Biochemist: The target is immunity protein 8 of a polymorphic toxin system, from Streptomyces: MRMNVISAVEALSDREYQRRVWIERDYPSGEYFDDFTLNVNILYDDTLVLEDPAATLGLILRSREEVEAMAQLASALNELFRGEGKEKADEEYVESPLWDVVVRSASVARRIMTGSG

The starting antibody Fv, numbered sequentially along each chain, is: VH: QVHLVQSGSELKKPGASVKVSCKASGYTFTDYFIKWVRQAPGQGLEWMGWIRPKVGKPAYAQGFTGRFVFSLDTSVDTAFLEISSLKTEDTGIYYCATAPPSFRFLPRSPSTGLGVWGRGTLVTVSS VL: QSVLTQPPSASGTPGQSVNISCSGSSSIIGNNNIYWYQQLPGTAPKLLIYRNNVRPSGVPDRFSGSKSDTSASLAISGLRSEDEADYYCATHEYNPIRTLFGGGTKLTVL

A model of the two together, with the target as the first chain:
């Protein structure tokens, strides 16, 4: 589960990846698939790290710093969905004025979870 | 509200081809994947692969990369499974399946539980 | 050769409880959510349990799921004759997208 969370956070933090893979559908292999919806469902539905980050401490999240980073990412995504709704295409979310906060919050979470500065 | 309606039974001889249809209704067809599952007589469920209507590219499980072709016709919201060079061991029930919208925070994910199934299409291959 | 191993059969009497096991490696079961499917005779499979222990709407609370690092279990309490079916555990993996089914367990209610 933790590796799936890290992969989702990396995807949310990387605008060039989003353009290439989510928008242009230029996948690295024939068995590969990714889009915005998959990553949201990993974080909200399958792992619950964005619904209740503190409850995943000691299982998926390993520090209070990671819990706070996930709470900030959840806040950014909740604001996006409040402003744009849940039925838009990936292109429309990526072009939203609310998208920059999502990318920045994901970048902070990625740095904390992977130990990279 | 979401329904998958599959085509009727098929009786074929070895070496022939078959094309099974799976017509979707009650949702936006291009928003959801279709997974195909085989069940040989008296046997368990076997995942064959999936197709992404938004991209149109199929992906096949190991063992299904040859004679099995998934395709779509988005003008009639229908997925297809074609099996060429039929063998007697291809006899079985072929299911299409997808997820209901209510299982997920966003409805478009290809990776979740299969809450909506077609009734299956029996394909019998005998000489 | 399923990577998810189930007993081929199970049985119980009306009103009793039964557990159906699903075992595998920690890389399969420990790393993934477990799903359960019920297949009544002559019908398509029906999703019974998703995300280890969650019941879809319309599934009675006498069905429950649990998971450890190398096994999962479907518990059926208050057995009824209509519970006689085949039961499959499954995983739905990410990158690559892959579905694995257990071999299935035929439940008989005597």
């Amino acid at each position: 589960m933790r590796m799936n969370v890290i992969s989702a956070v990396e995807a949310l933090s990387d605008r060039e990846y989003q353009r290439r893979v989510w928008i242009e559908r230029d996948y690295p292999s024939g068995e590969y698939f990714d889009d915005f919806t998959l990553n949201v469902n990993i974080l909200y539905d399958d792992t619950l790290v964005l619904e209740d980050p503190a409850a995943t401490l000691g299982l998926i999240l390993r520090s209070r710093e990671e819990v706070e980073a996930m709470a900030q990412l959840a806040s950014a995504l909740n604001e996006l969905f409040r402003g744009e709704g849940k039925e838009k295409a990936d292109e429309e979310y990526v072009e939203s004025p609310l998208w920059d906060v999502v990318v920045r919050s994901a970048s902070v979470a990625r740095r904390i979870m992977t130990g990279s500065g | 509200q979401v329904h998958l309606v599959q085509s009727g039974s098929e009786l074929k001889k070895p070496g022939a081809s078959v094309k099974v249809s799976c017509k979707a209704s009650g949702y936006t067809f291009t928003d959801y994947f279709i997974k195909w599952v085989r069940q040989a007589p008296g046997q368990g469920l076997e995942w064959m692969g999936w197709i992404r209507p938004k991209v149109g590219k199929p992906a096949y499980a190991q063992g299904f990369t040859g004679r099995f072709v998934f395709s779509l016709d988005t003008s009639v919201d229908t997925a297809f499974l074609e099996i060429s060079s039929l063998k007697t061991e291809d006899t079985g029930i072929y299911y299409c399946a997808t997820a209901p919208p209510s299982f997920r925070f966003l409805p478009r994910s290809p990776s979740t539980g299969l809450g909506v199934w077609g009734r299956g299409t029996l394909v019998t291959v005998s000489s | 050769q399923s990577v998810l191993t189930q007993p081929p059969s199970a049985s119980g009497t009306p009103g009793q409880s039964v557990n159906i096991s699903c075992s595998g490696s920690s890389s399969i079961i420990g790393n993934n959510n477990i799903y359960w499917y019920q297949q009544l005779p002559g019908t398509a499979p029906k999703l019974l349990i998703y995300r280890n222990n969650v019941r879809p709407s319309g599934v009675p609370d006498r069905f429950s799921g649990s998971k450890s690092d190398t096994s999962a279990s479907l518990a059926i309490s208050g057995l009824r004759s209509e519970d006689e079916a085949d039961y499959y555990c499954a995983t739905h993996e990410y990158n690559p997208i892959r579905t694995l089914f257990g071999g299935g367990t035929k439940l008989t209610v005597l």

Structural biologist: Every structure and binding outcome here is a computer prediction rather than a measurement.

Biochemist: What does VL asparagine 32 to tyrosine do?

Structural biologist: The calculation favors it. In CDR-L1, the asparagine only grazes the target's Met1, while the longer tyrosine also brushes Asn4. Elsewhere, VH Arg104 gains salt bridges to the target's Asp45 and Asp46, so the benefit may be partly indirect. Tyr32 joins the parent sequence.

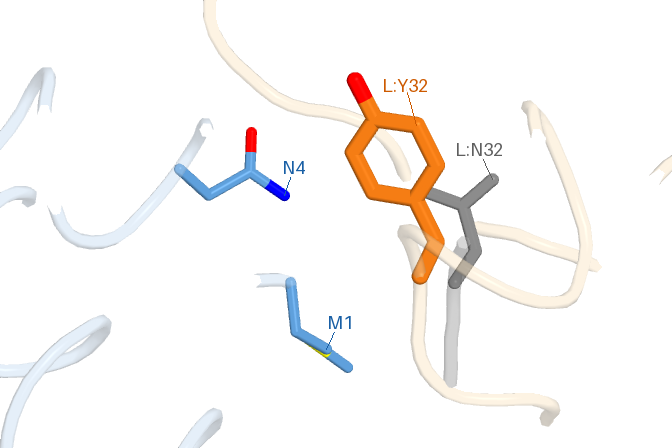
VL asparagine 32 (gray) to tyrosine (orange), with the target's Met1 and Asn4 in blue. Dashes in these pictures mark polar contacts in a single prediction; a bond that most other predictions lack is treated as absent in the text.

Biochemist: And VL glycine 30 to isoleucine?

Structural biologist: The prediction is essentially unchanged. Either residue hydrogen-bonds to the target's Met1 backbone to backbone, which needs no particular side chain. Glycine stays.

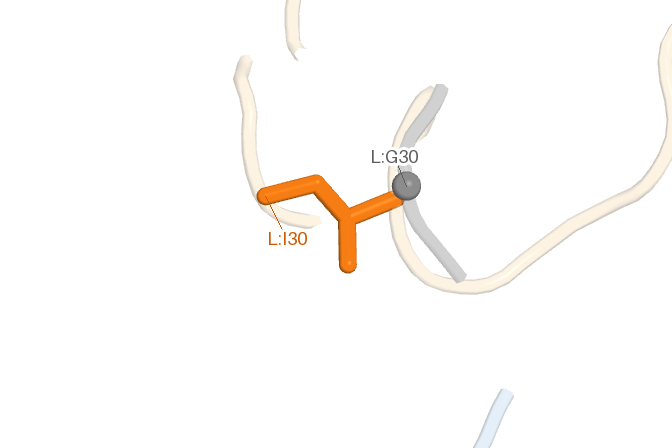
VL glycine 30 to isoleucine, with no target residue close enough to show.

Biochemist: What about VH proline 101 to phenylalanine, in CDR-H3?

Structural biologist: This design is favored. Neither residue makes steady contact with the target, so no direct interaction explains it. VL Asn31 gains a backbone hydrogen bond to the target's Met1, while VH Arg104 loses its bridge to Asp46. Perhaps the loops settle differently. Phe101 is carried forward.

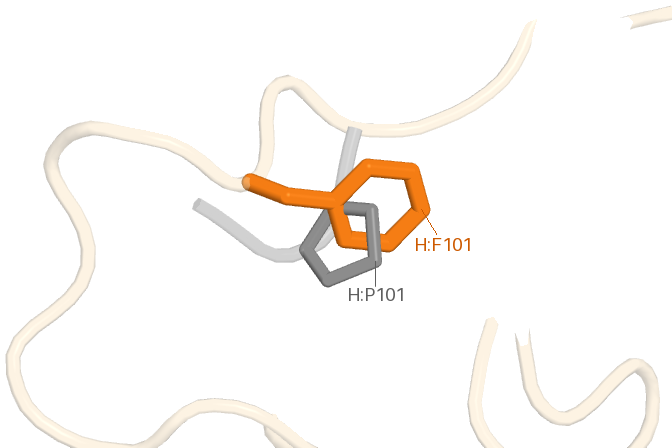
VH proline 101 to phenylalanine, with no target residue within drawing range.

Biochemist: Suppose we change VL tyrosine 32 to threonine?

Structural biologist: That is disfavored relative to the parent sequence. Threonine still grazes the target's Met1 but misses Asn4, and VL Tyr94 also stops packing against Asn4. The shorter side chain probably supports this corner less well.

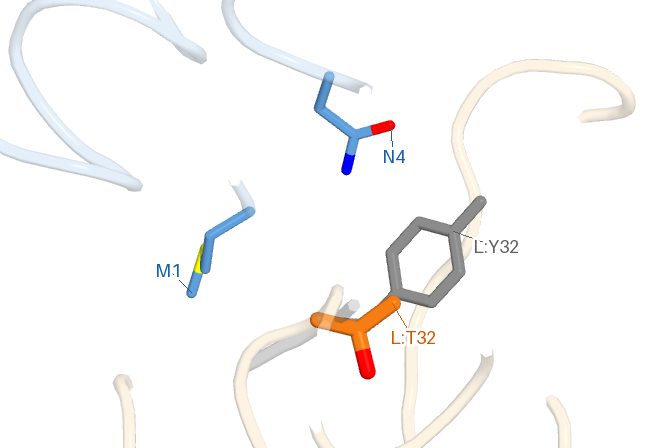
VL tyrosine 32 to threonine, beside the target's Met1 and Asn4.

Biochemist: How does VH valine 55 to isoleucine fare?

Structural biologist: The calculation is indifferent. Both branched side chains rest against the target's Arg25 from CDR-H2, and the extra carbon finds no new partner. Valine remains.

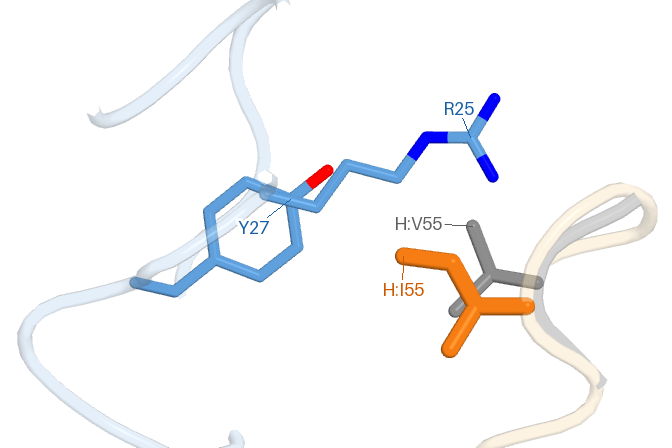
VH valine 55 to isoleucine, near the target's Arg25 and Tyr27.

Biochemist: And taking VL tyrosine 32 back to asparagine?

Structural biologist: The calculation disfavors it. Asparagine holds no steady target contact here. The backbone hydrogen bonds from VL Gly30 to the target's Met1 and from VL Asn31 to Asn4 disappear too, suggesting that tyrosine helps seat the surrounding loop.

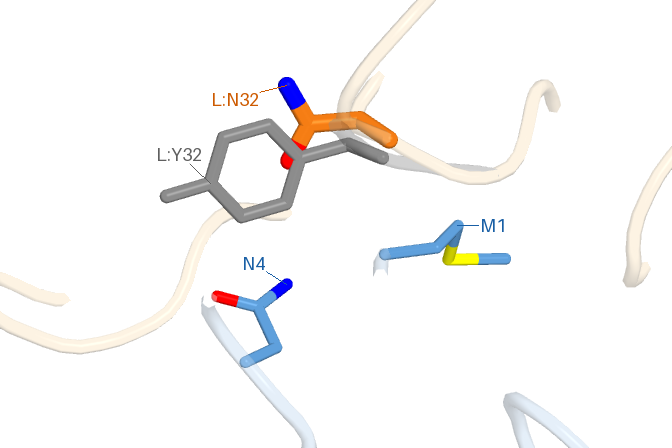
VL tyrosine 32 to asparagine, with the target's Met1 and Asn4.

Biochemist: What happens with VL asparagine 31 to isoleucine?

Structural biologist: It is disfavored. The backbone keeps its hydrogen bond to the target's Asn4 but loses the one to Met1. A branched side chain may alter the loop's shape, although that bond also vanishes at no clear cost in the VH Ile55 design.

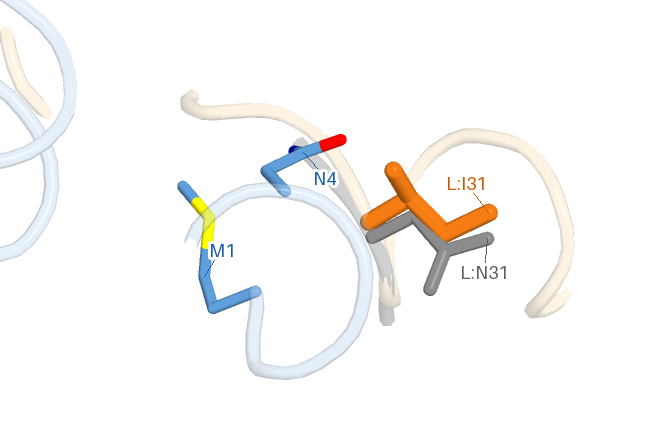
VL asparagine 31 to isoleucine, alongside the target's Met1 and Asn4.

Biochemist: What of VH lysine 54 to arginine?

Structural biologist: It is neither favored nor disfavored. This CDR-H2 lysine has no steady partner, and arginine, with the same charge, merely skims the target's Arg25 and Ala89. CDR-L1 loses contacts with Met1 without an evident penalty. Lysine is retained.

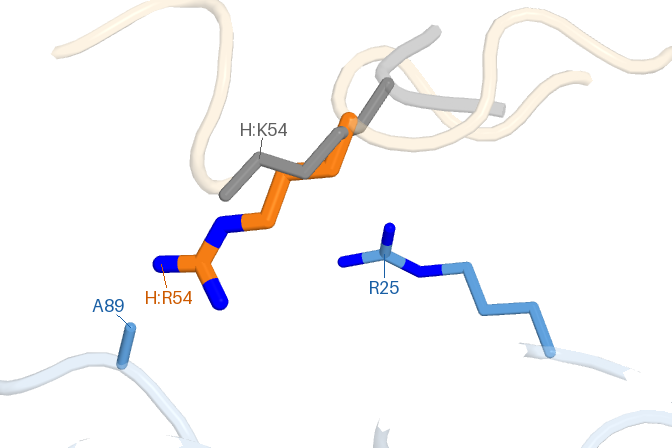
VH lysine 54 to arginine, near the target's Arg25 and Ala89.

Biochemist: And VH proline 107 to isoleucine?

Structural biologist: This one is disfavored by the calculation. The CDR-H3 proline lightly touches the target's Lys86 and Glu87, whereas isoleucine has no lasting contact. Neighboring VH Leu106 also lets go of Lys86. Proline restricts the backbone, so it may hold this loop in a useful shape.

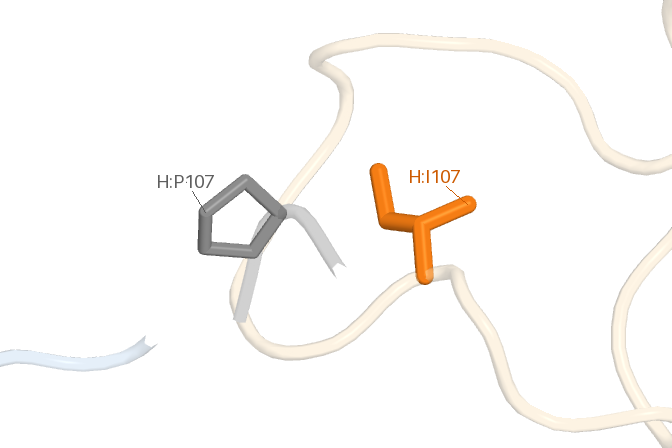
VH proline 107 to isoleucine, with the old binder laid onto the new pose and no target residue near enough to draw.

Biochemist: In CDR-L2, how about VL arginine 51 to tyrosine?

Structural biologist: The calculation disfavors that design. Arginine hydrogen-bonds to the backbone of the target's Asp45 and lies against Asp46. Tyrosine just packs against Asp45, giving up the hydrogen bond and a positive charge that should suit this acidic patch.

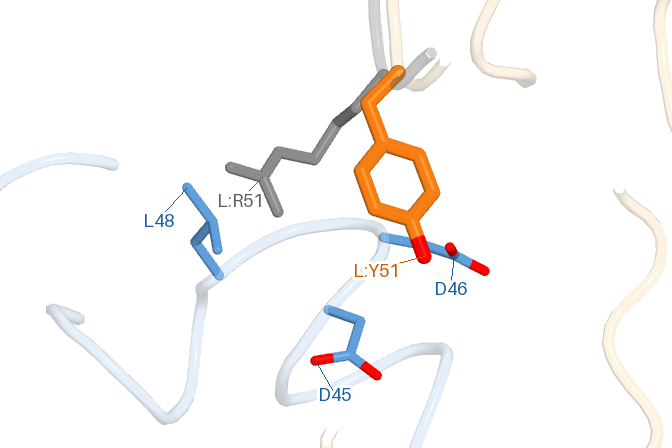
VL arginine 51 to tyrosine, with the target's Asp45, Asp46 and Leu48.

Biochemist: And VL arginine 51 to valine?

Structural biologist: Also disfavored. Valine scarcely reaches the target's Asp45 and Asp46, and its side chain cannot hydrogen-bond. VH Arg104 regains its bridge to Asp46, apparently without making up the loss. Both replacements point to a need for a long, positive hydrogen-bond donor.

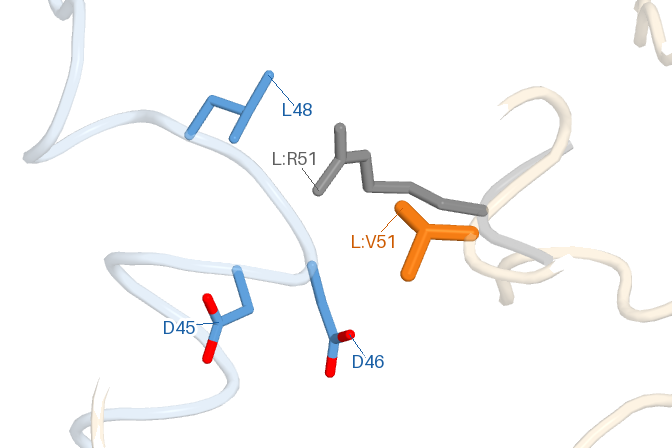
VL arginine 51 to valine, facing the target's Asp45, Asp46 and Leu48.

Biochemist: What comes of VL tyrosine 35 to threonine?

Structural biologist: The edit is disfavored. Tyrosine's light touch on the target's Asp46 goes, along with the hydrogen bond between the VH Phe105 backbone and Asp45. The ring may help position CDR-H3 despite making little contact with the target itself.

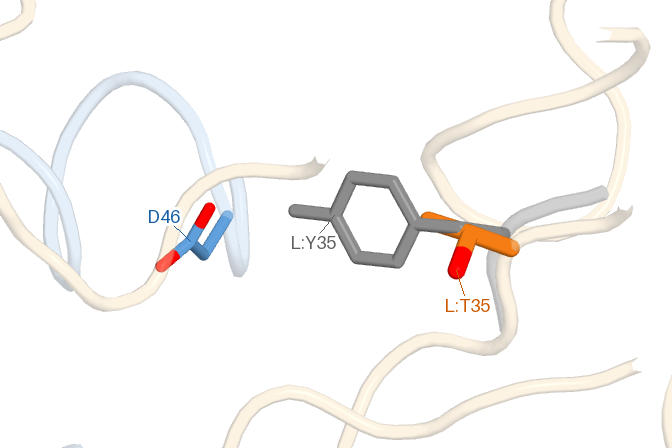
VL tyrosine 35 to threonine, near the target's Asp46.

Biochemist: How about VL asparagine 33 to arginine?

Structural biologist: The calculation strongly disfavors it. Arginine keeps asparagine's packing against the target's Met1 and hydrogen bond to the Asp46 backbone, and adds packing against Asp46. However, VL Arg51 loses its packing there, VL Gly30 loses its bond to Met1, and VH Asp31 comes near the target's like-charged Glu87. Crowding is plausible, though the contacts don't fully explain so large a drop.

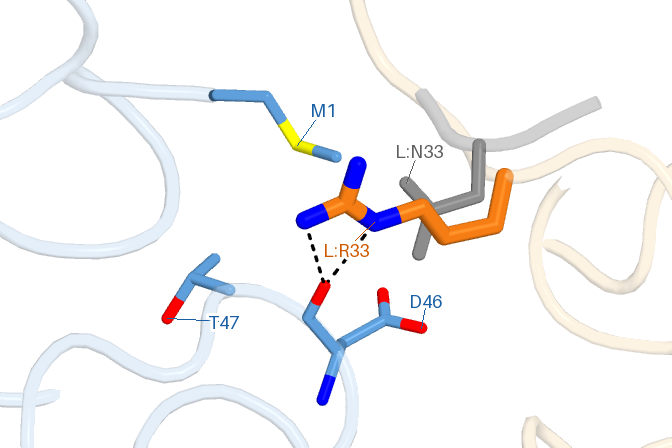
VL asparagine 33 to arginine, among the target's Met1, Asp46 and Thr47.

Biochemist: And VH phenylalanine 103 to tryptophan?

Structural biologist: The prediction hardly moves. This CDR-H3 phenylalanine only brushes the target's Asp45, and tryptophan makes no steady contact, so little seems to be at stake. Phenylalanine stays.

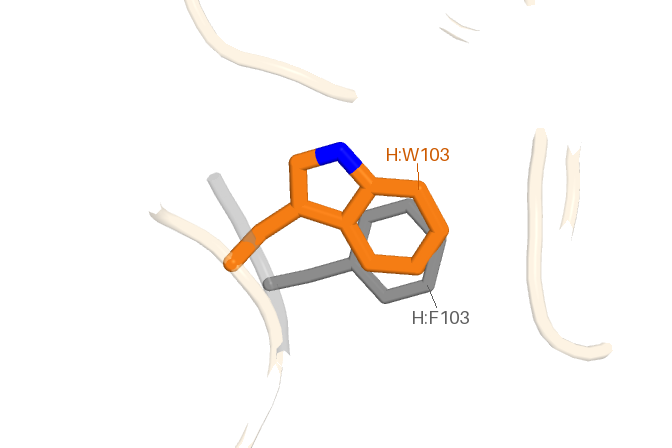
VH phenylalanine 103 to tryptophan, with no target residue close enough to appear.

Biochemist: What does VH proline 107 to tyrosine give?

Structural biologist: A disfavored design. Tyrosine makes fuller contact than proline, packing against the target's Thr37 and Glu87 and hydrogen-bonding to the Glu87 backbone. But the VH Phe105 backbone loses its bond to Asp45 and, as with isoleucine, VH Phe33 leaves the target's Phe33. Loop shape seems to matter more here than local contact.

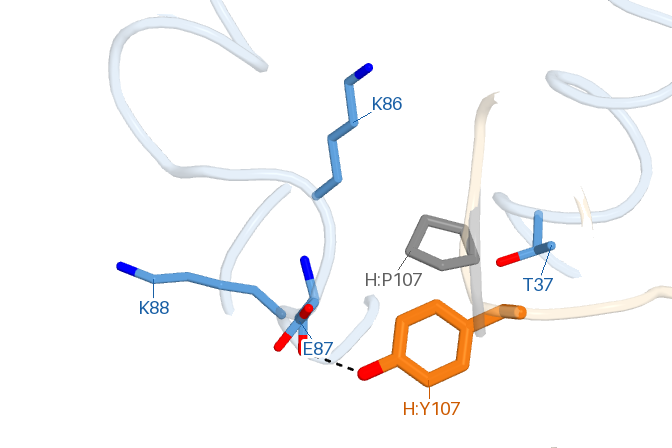
VH proline 107 to tyrosine, with the old binder laid onto the new pose, beside the target's Thr37, Lys86, Glu87 and Lys88.

Biochemist: And VL tyrosine 32 to serine?

Structural biologist: The calculation disfavors serine. Like threonine, it grazes the target's Met1 and falls short of Asn4. Every smaller residue tried here trails tyrosine, which suggests that its reach or bulk matters and a hydroxyl alone is insufficient.

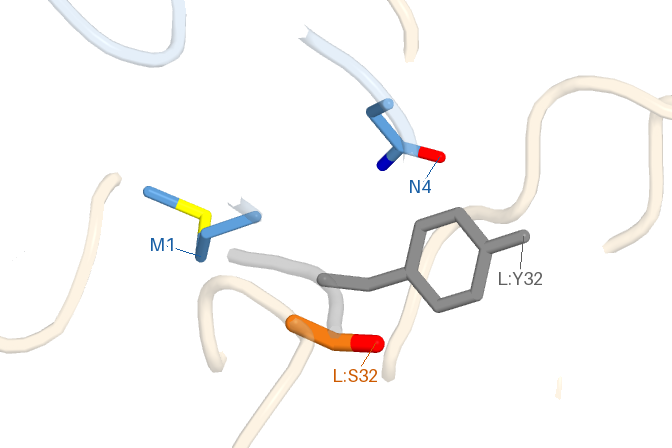
VL tyrosine 32 to serine, next to the target's Met1 and Asn4.

Biochemist: What about VL asparagine 95 to histidine, in CDR-L3?

Structural biologist: It is favored by the calculation. Asparagine packs against the target's Tyr32, while histidine lies against Asp34, where a polar ring may be well suited. VH Val55 moves from the target's Arg25 to Phe33, and VH Arg104 packs against Asp45 and again bridges to Asp46, so the gain may be spread across the interface. His95 is kept.

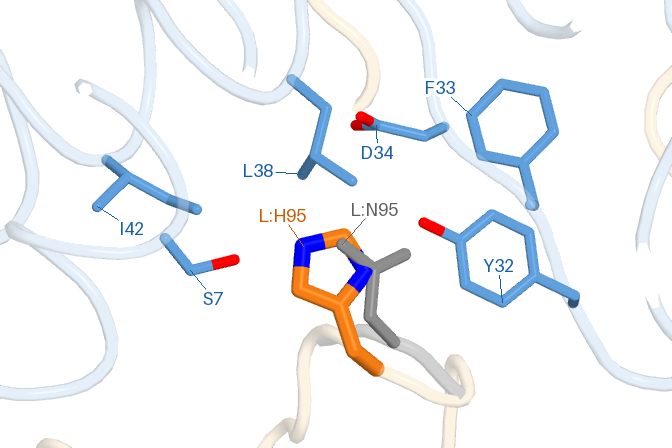
VL asparagine 95 to histidine, with the target's Ser7, Tyr32, Phe33, Asp34, Leu38 and Ile42.

Biochemist: Which design is best overall?

Structural biologist: The one combining VL Tyr32, VH Phe101 and VL His95. The calculation strongly favors it over the start, and its interface is predicted with confidence: VH: QVHLVQSGSELKKPGASVKVSCKASGYTFTDYFIKWVRQAPGQGLEWMGWIRPKVGKPAYAQGFTGRFVFSLDTSVDTAFLEISSLKTEDTGIYYCATAPFSFRFLPRSPSTGLGVWGRGTLVTVSS VL: QSVLTQPPSASGTPGQSVNISCSGSSSIIGNYNIYWYQQLPGTAPKLLIYRNNVRPSGVPDRFSGSKSDTSASLAISGLRSEDEADYYCATHEYHPIRTLFGGGTKLTVL

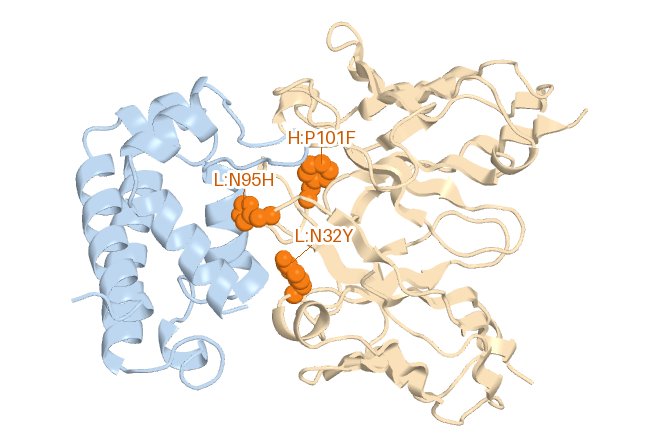
The whole final complex, with the target pale blue, the binder pale orange and side chains that differ from the start as orange spheres.

Biochemist: So what does this target want from a binder?

Structural biologist: The predictions favor positive hydrogen-bond donors at its Asp45 and Asp46, supplied by VH Arg104 and VL Arg51, with VL Tyr94 also bonding to Asp46. Hydrophobic VH Phe105 and Leu106 cover the target's Val40, Phe81 and Lys86, while VH Trp50, Arg52 and Val55 and VL Ile97 surround its Phe33. Those packing roles rest mainly on the modelled structure, since only Val55 is varied.

At the edges, the predictions favor tyrosine at VL 32 and asparagines at VL 31 and 33, near the target's Met1 and Asn4, and histidine at VL 95 against its Asp34. Phenylalanine at VH 101, proline at VH 107 and tyrosine at VL 35 probably help by shaping or supporting loops. The predictions argue against shrinking either CDR-L1 tyrosine, replacing VH Pro107, putting an uncharged residue at VL 51 and, above all, placing arginine at VL 33, even with the acidic patch so close.